Engineer: Which surface of the target does the binder cover?

Analyst: The target is the osmotically inducible protein OsmC, from Spirochaetota. The binder lays a three-stranded sheet across a helical patch, where greasy side chains sit among charged ones. The structures here are modeled, so every effect on binding is a prediction too.

Engineer: The target sequence is: MQKFVTAQWKKAMAFDLTIEDATIPVDADEQFGGAGYGPKPKALMLTALAGCTGMDVVSMLGKMRIPFDSFSIEIEAKQADEHPKVYTDILVRYRFTGDQLNEDKIETAIELSLGKYCAVAATLKKTATLKHELLMNP

The starting minibinder, 89 residues long, is: GEIEEAAEKFAEKLKERYGISSENPSKASNPVYIDVEEEDGEYEVWVFIFAKGKSDEEVEEIRKLAEELKEKVKGLGLEKVEFHYHIRQ

Co-folded model of the target and the binder:
Amino acid sequence: MQKFVTAQWKKAMAFDLTIEDATIPVDADEQFGGAGYGPKPKALMLTALAGCTGMDVVSMLGKMRIPFDSFSIEIEAKQADEHPKVYTDILVRYRFTGDQLNEDKIETAIELSLGKYCAVAATLKKTATLKHELLMNP
Amino acid sequence: GEIEEAAEKFAEKLKERYGISSENPSKASNPVYIDVEEEDGEYEVWVFIFAKGKSDEEVEEIRKLAEELKEKVKGLGLEKVEFHYHIRQ
Repeated sequence: MQKFVTAQWKKAMAFDLTIEDATIPVDADEQFGGAGYGPKPKALMLTALAGCTGMDVVSMLGKMRIPFDSFSIEIEAKQADEHPKVYTDILVRYRFTGDQLNEDKIETAIELSLGKYCAVAATLKKTATLKHELLMNP
Repeated sequence: GEIEEAAEKFAEKLKERYGISSENPSKASNPVYIDVEEEDGEYEVWVFIFAKGKSDEEVEEIRKLAEELKEKVKGLGLEKVEFHYHIRQ
């Protein structure tokens, strides 16, 4: 098993999380002693999802020769009421602009990512319902 | 190469039997995309098959053709081959 992440306590609730050459600051909410040093660590699971499925979709659209001008992902989530407050519902919103977009092919790439190839999605599906939404030239 | 030859025969069958075309796929109502990438003797093959309006029986026939292509490609004696396909009905 290889070491992939280190967490260095800074002060109070703040930590620096280091992976390879990148450092991500995290902190708690103010009501739990946070001072705005960074986002809450649980949200990083959603950023991992966005990056993982985003890369899948870009790769597959390239293989299907679908050009686009811009692409972004927005994620909304709900969490359980009781501890541990796992994410229970996750909505992944894909946004594309471009003149030659094809809905059916883009949906194919999204469905393959979320259903088969994205390891982060597969992991989160153990405790959450994942859904997606596709917006083209909104 | 040998992968491309097998893929061409596969694409010909899809066109003849189901009207699924690899020619001008951006304009086809039912395209097929075949992507072959090679790096250091390792191959990655992706096949995206659009079969809108086809019956469940036709889709099963297409799936069998795709499995035959996969087996042909894996049987070429190449060092390492990843083969992925998807059929969108």

The first trial changes the binder's Phe50 to Ile. How does it fare?

Analyst: It is far less likely to bind, by the model. Phe50, on the second strand, rests against the target's Met64 and Lys105. With Ile, no reliable complex emerges, perhaps because a smaller, branched side chain cannot replace the broad ring.

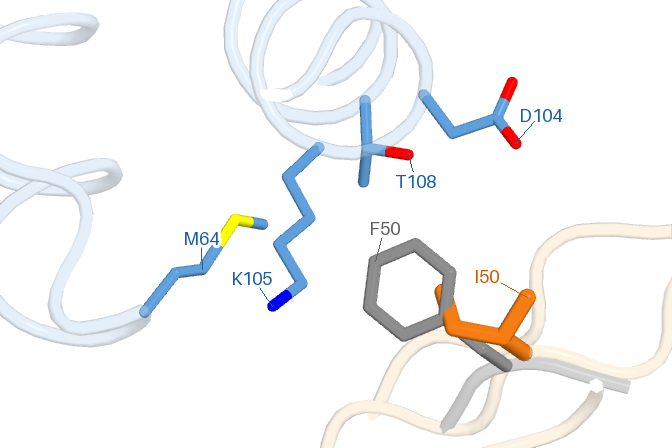
Phe50 to Ile near the target's Met64 and Lys105, with the old side chain gray, the new one orange and target residues blue. The close-ups each come from a single predicted structure, whose polar contacts are dashed; the text counts only contacts that most of the models share.

Engineer: What about Tyr33 to Phe with Phe48 to Tyr?

Analyst: The predicted chance of binding falls sharply, and the binder's placement becomes uncertain. One substitution removes the first-strand hydroxyl that hydrogen-bonds to the target's Lys105. The other adds a hydroxyl to a second-strand ring lying among the target's Met60, Lys63, Met64 and Leu112. Either could be responsible.

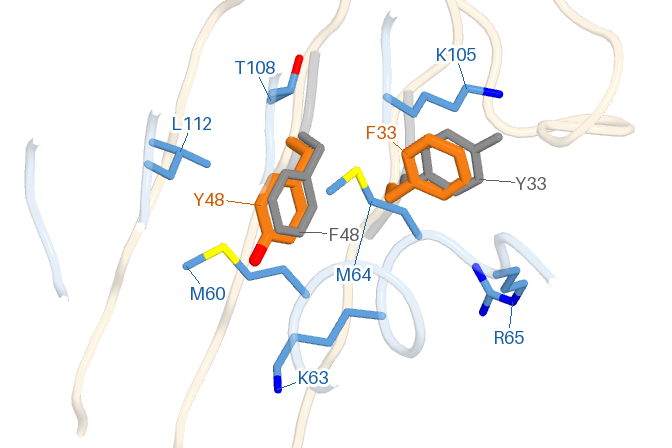
Tyr33 to Phe and Phe48 to Tyr, with the target's Met60, Met64, Lys105 and Leu112.

Engineer: And Pro31 to Asn, on the first strand?

Analyst: That is more likely to bind, by the model, and becomes the parent, the design later substitutions build on. Proline only grazes the target's Lys105, whereas asparagine hydrogen-bonds to it. Tyr33 loses its own bond to that lysine, but the backbone at binder Ser26 and Ala28 now bonds to target Asn102 and Lys105, respectively. The loop may be seated better.

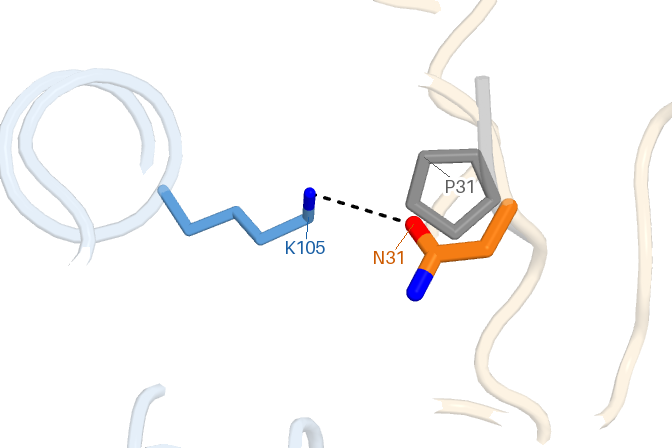
Pro31 to Asn beside the target's Lys105.

Engineer: What does Ile34 to Tyr do on that strand?

Analyst: Binding becomes less likely in the model. Both side chains only brush the target's Arg65, but the backbone bonds from binder Ser26 and Ala28 disappear, suggesting that the larger ring disturbs the loop indirectly.

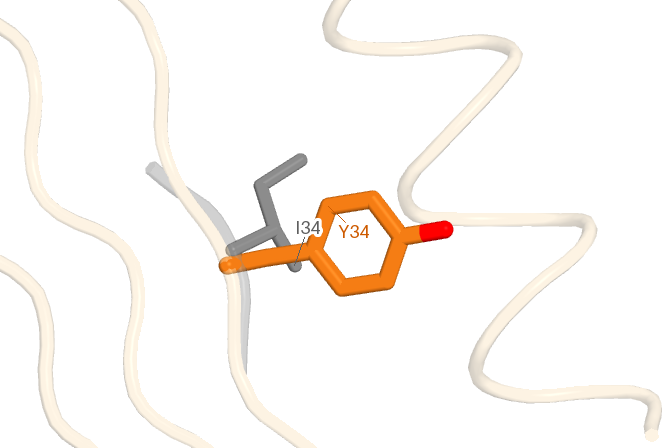
Ile34 to Tyr, with no target residue close enough to draw.

Engineer: Next, Ser26 to Gln with Glu44 to Asp?

Analyst: The predicted odds are about the same, so the parent stays. Gln26 gives up serine's hydrogen bonds to target Gln100 and Asn102 and just skims Pro67. On the second strand, Asp44 forms a salt bridge with target Lys63, which glutamate hardly reaches. Loss and gain may cancel.

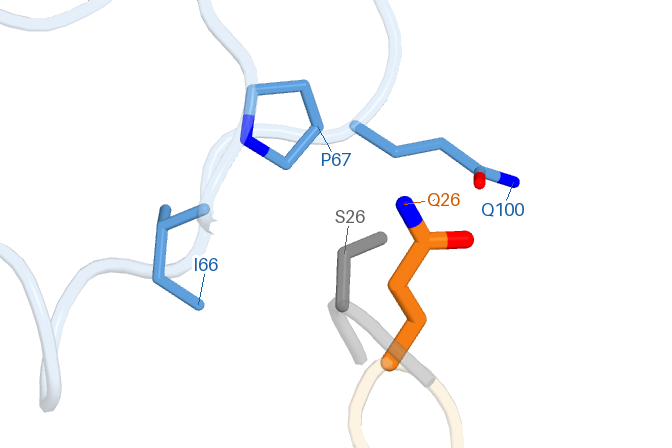
Ser26 to Gln near the target's Ile66, Pro67 and Gln100.

Engineer: How about Phe50 to Val?

Analyst: The model finds it much less likely to bind than the parent and cannot place it dependably. The parent's ring spans target Met64, Lys105 and Thr108, and valine is presumably too short to cover them.

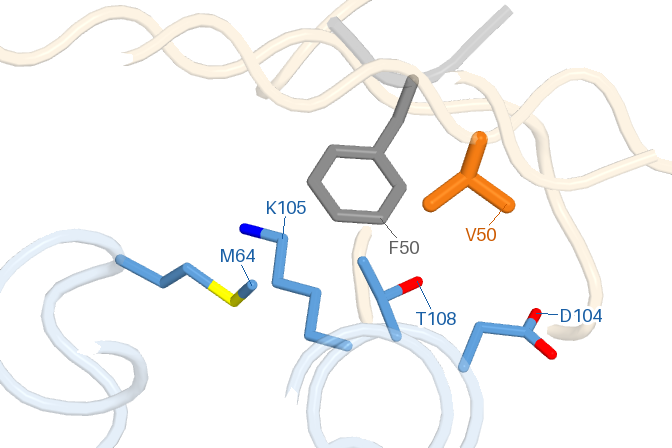
Phe50 to Val with the target's Met64, Lys105 and Thr108.

Engineer: Then Ser26 to Pro with Tyr33 to Ala?

Analyst: This pair is more likely to bind, by the model, and becomes the parent. Pro26 trades hydrogen bonds for packing against target Arg65 and Ile66, and may stiffen the loop. Ala33 still meets target Met64 but leaves Lys105, whose backbone partner switches from binder Ala28 to Ser29. Binder Asp35 also gains a salt bridge to Arg65. Neither substitution can be credited alone.

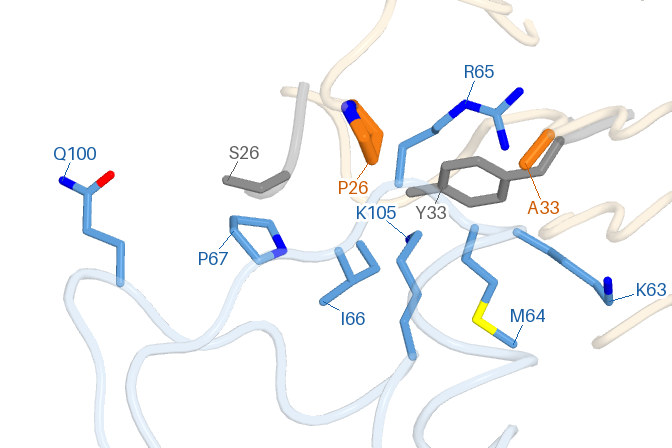
Ser26 to Pro and Tyr33 to Ala, with the target's Met64, Arg65, Ile66 and Lys105.

Engineer: What happens with Phe48 to Tyr and Phe50 to Gln?

Analyst: Predicted binding becomes far less likely, with no trustworthy arrangement of the two proteins. Both parent rings touch the target's Met64. Putting polar groups at both positions plausibly spoils that greasy contact, though their shares cannot be separated.

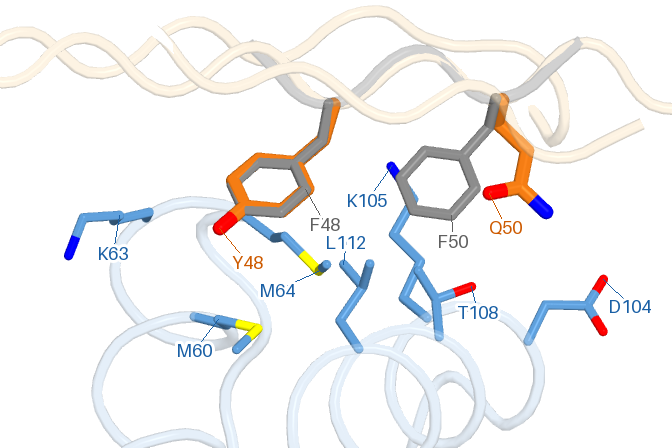
Phe48 to Tyr and Phe50 to Gln around the target's Met64, Thr108 and Leu112.

Engineer: And His86 to Lys, on the third strand?

Analyst: It is less likely to bind, by the model. Histidine lies against target Leu112 and Tyr117 and hydrogen-bonds to the tyrosine. Lysine keeps only Leu112, so a flexible, charged chain seems a poor stand-in for a ring.

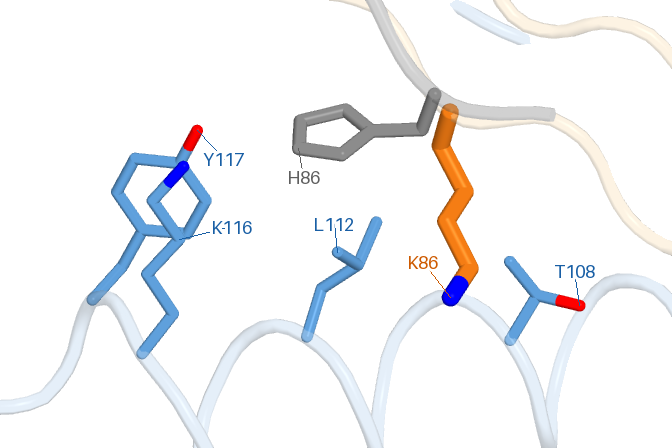
His86 to Lys near the target's Leu112, Lys116 and Tyr117.

Engineer: What about Glu37 to Gln, on the first strand?

Analyst: The model sees little change in the chance of binding, and the parent is retained. The salt bridge to target Lys63 goes, and glutamine finds no lasting partner. Binder Asp35 also pairs with that lysine, which may make Glu37 dispensable.

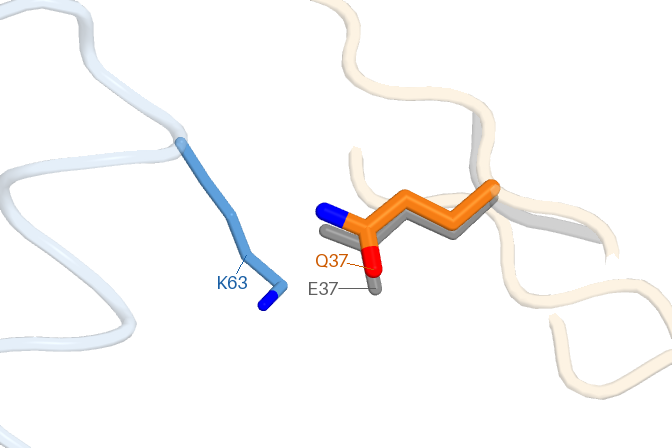
Glu37 to Gln beside the target's Lys63.

Engineer: Next, Pro26 to Trp with His86 to Tyr?

Analyst: Together they make predicted binding less likely. Trp26 leaves target Arg65 and Ile66 for Gln100, and the loop's backbone bonds rearrange. Tyr86 touches target Thr108 and Leu112 but loses Tyr117. Either larger ring might be at fault.

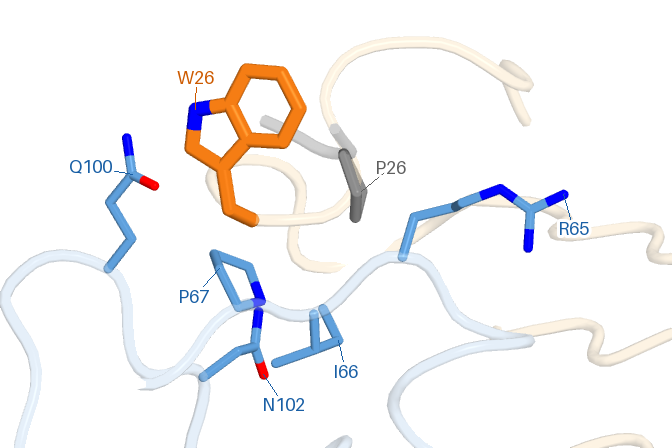
Pro26 to Trp near the target's Arg65, Ile66 and Gln100, with the old binder laid onto the new pose.

Engineer: What does Phe48 to Tyr do alone?

Analyst: By the model, it is less likely to bind. The ring still meets target Met60, Lys63, Met64 and Leu112, so the contacts do not explain the drop. Burying a hydroxyl among mostly nonpolar groups is a possible cost.

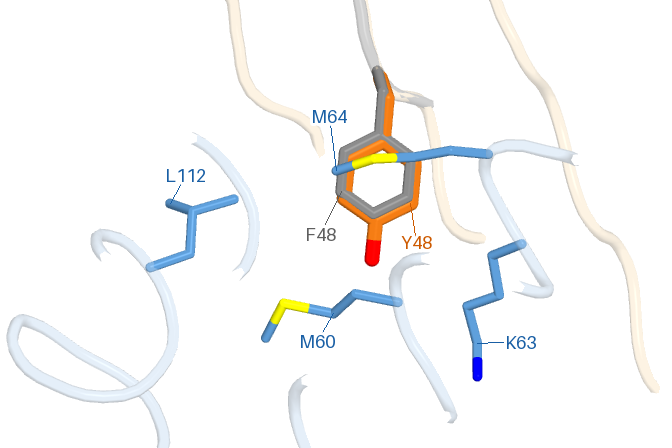
Phe48 to Tyr among the target's Met60, Lys63, Met64 and Leu112.

Engineer: And Phe50 to Leu?

Analyst: The modeled likelihood of binding drops steeply. Leucine touches target Asp104 in place of Met64, Lys105 and Thr108. Binder Ala33 also loses Met64, and His86 its hydrogen bond to target Tyr117. With Ile and Val faring similarly, this site seems to need the ring's size and shape as well as its hydrophobicity.

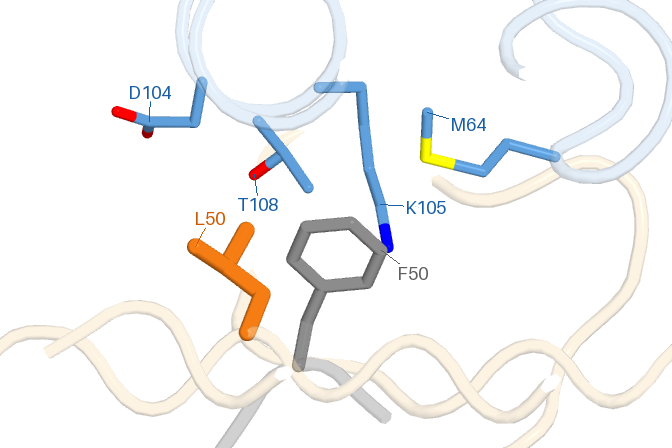
Phe50 to Leu with the target's Met64, Asp104, Lys105 and Thr108.

Engineer: How about Asn31 to His with Arg88 to Lys?

Analyst: They are about as likely to bind as the parent, by the model, and are not kept. His31 leans on target Lys105 instead of hydrogen-bonding to it. On the third strand, Lys88 keeps the salt bridge to target Glu111 but drops Asp104 and Thr108. A positive charge there may be enough.

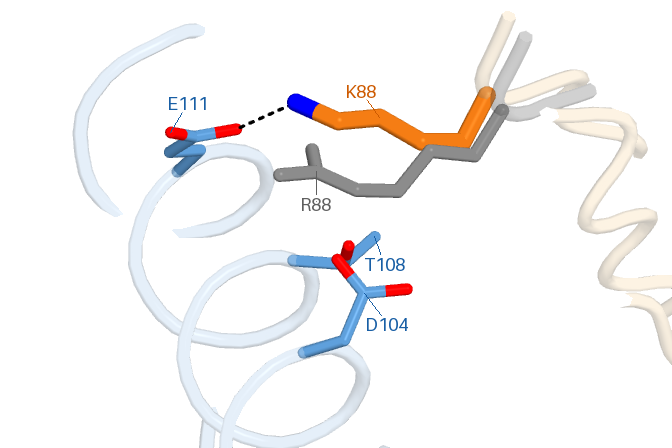
Arg88 to Lys facing the target's Asp104, Thr108 and Glu111.

Engineer: Then Ser29 to Asp with His84 to Leu?

Analyst: The prediction hardly moves, so the parent stands. Asp29 keeps the loop's bond to target Lys105, which uses the backbone. On the third strand, Leu84 loses histidine's hydrogen bond and most of its contact with target Tyr117, apparently at little cost in this pairing.

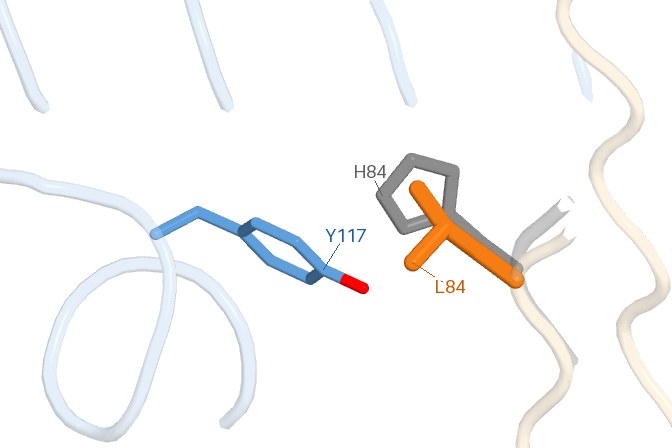
His84 to Leu beside the target's Tyr117.

Engineer: What about Asn24 to Glu with Ser29 to Trp, both in the loop?

Analyst: That design is less likely to bind, by the model. Glu24 adds a salt bridge to target Arg65, and Trp29 spreads over target Ile66, Gln100, Asn102 and Lys105. But binder Pro26 loses Ile66, Ala33 loses Met64, and His86 loses its bond to Tyr117. The added bulk may shift the binder out of position.

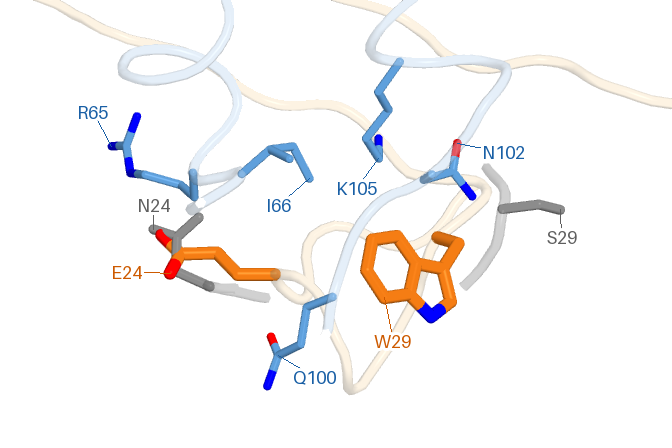
Asn24 to Glu and Ser29 to Trp, with the target's Arg65, Ile66, Asn102 and Lys105.

Engineer: And Asn24 to Asp with Pro25 to Asp?

Analyst: The model rates this more likely to bind, and it becomes the parent. Asp24 adds a salt bridge to target Arg65, as binder Asp35 loses its own. Asp25 only grazes target Lys105, much as proline grazes Arg65. Binder Pro26 moves from Ile66 to Pro67 and bonds through its backbone to Asn102, while Ala28 replaces Ser29 in bonding to Lys105. Negative charge may suit these basic neighbors, but the reshaped loop could matter as much.

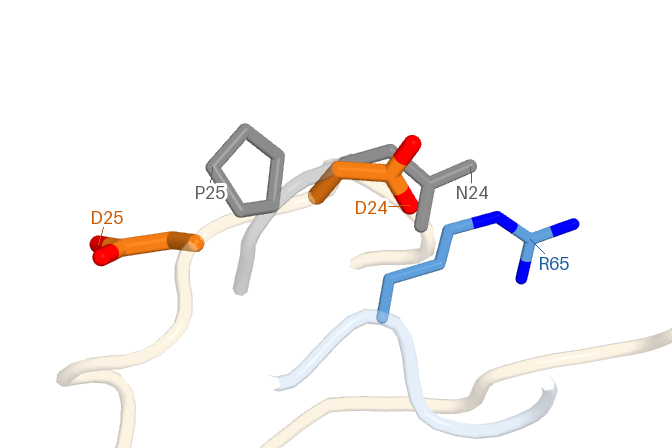
Asn24 to Asp and Pro25 to Asp near the target's Arg65.

Engineer: What does His86 to Phe do?

Analyst: It leaves the predicted chance of binding essentially unchanged and is not carried forward. Phenylalanine loses the hydrogen bond to target Tyr117 but still rests against it and Leu112. Since Lys86 loses Tyr117 altogether and fares worse, packing there may matter more than the bond.

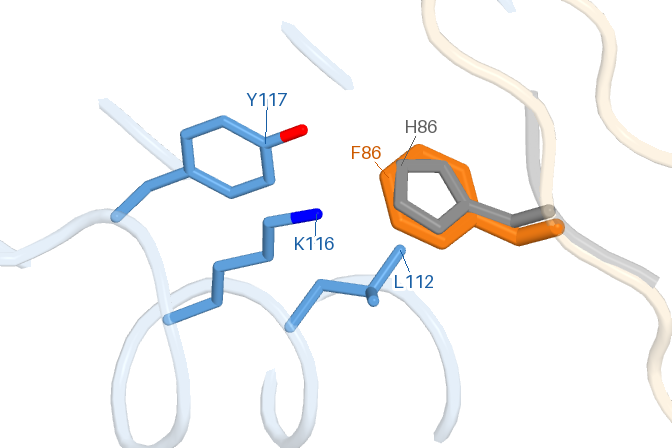
His86 to Phe with the target's Leu112, Lys116 and Tyr117.

Engineer: Which design is best overall?

Analyst: The one carrying Asn24 to Asp, Pro25 to Asp, Ser26 to Pro, Pro31 to Asn and Tyr33 to Ala. By the model, it is far more likely to bind than the start, and its interface is predicted with confidence. Its sequence is: GEIEEAAEKFAEKLKERYGISSEDDPKASNNVAIDVEEEDGEYEVWVFIFAKGKSDEEVEEIRKLAEELKEKVKGLGLEKVEFHYHIRQ

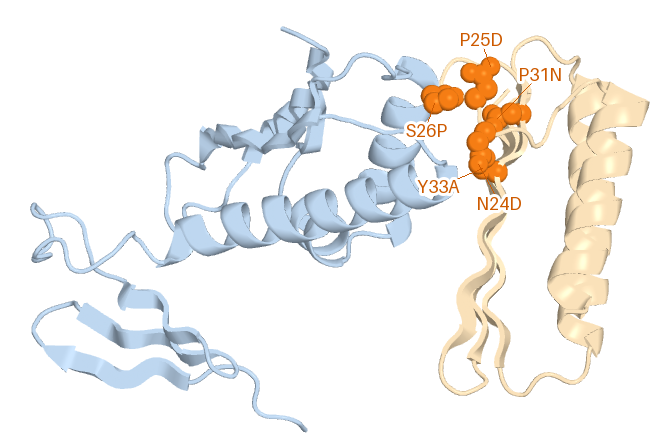
The final complex, with the target pale blue, the binder pale orange and side chains that differ from the start as orange spheres.

Engineer: So what does this target want from a binder?

Analyst: The predictions favor phenylalanine at binder positions 48 and 50, covering the target's Met60, Met64, Thr108 and Leu112, with His or Phe at 86 against Leu112 and Tyr117. Around that center, they favor Asn31 hydrogen-bonding to target Lys105, though His is tolerated alongside Lys88, and a positive residue at 88 facing target Glu111. In the loop by the target's Arg65 and Asn102, they favor Asp24 with Asp25, and Pro26 combined with a small Ala33 on the strand. Binder Glu37 and His84 appear more forgiving.

They argue against aliphatic side chains at binder position 50, tyrosine at 48 or 34, and lysine at 86. Tryptophan in the loop also looks unwise, though it appears only alongside other substitutions.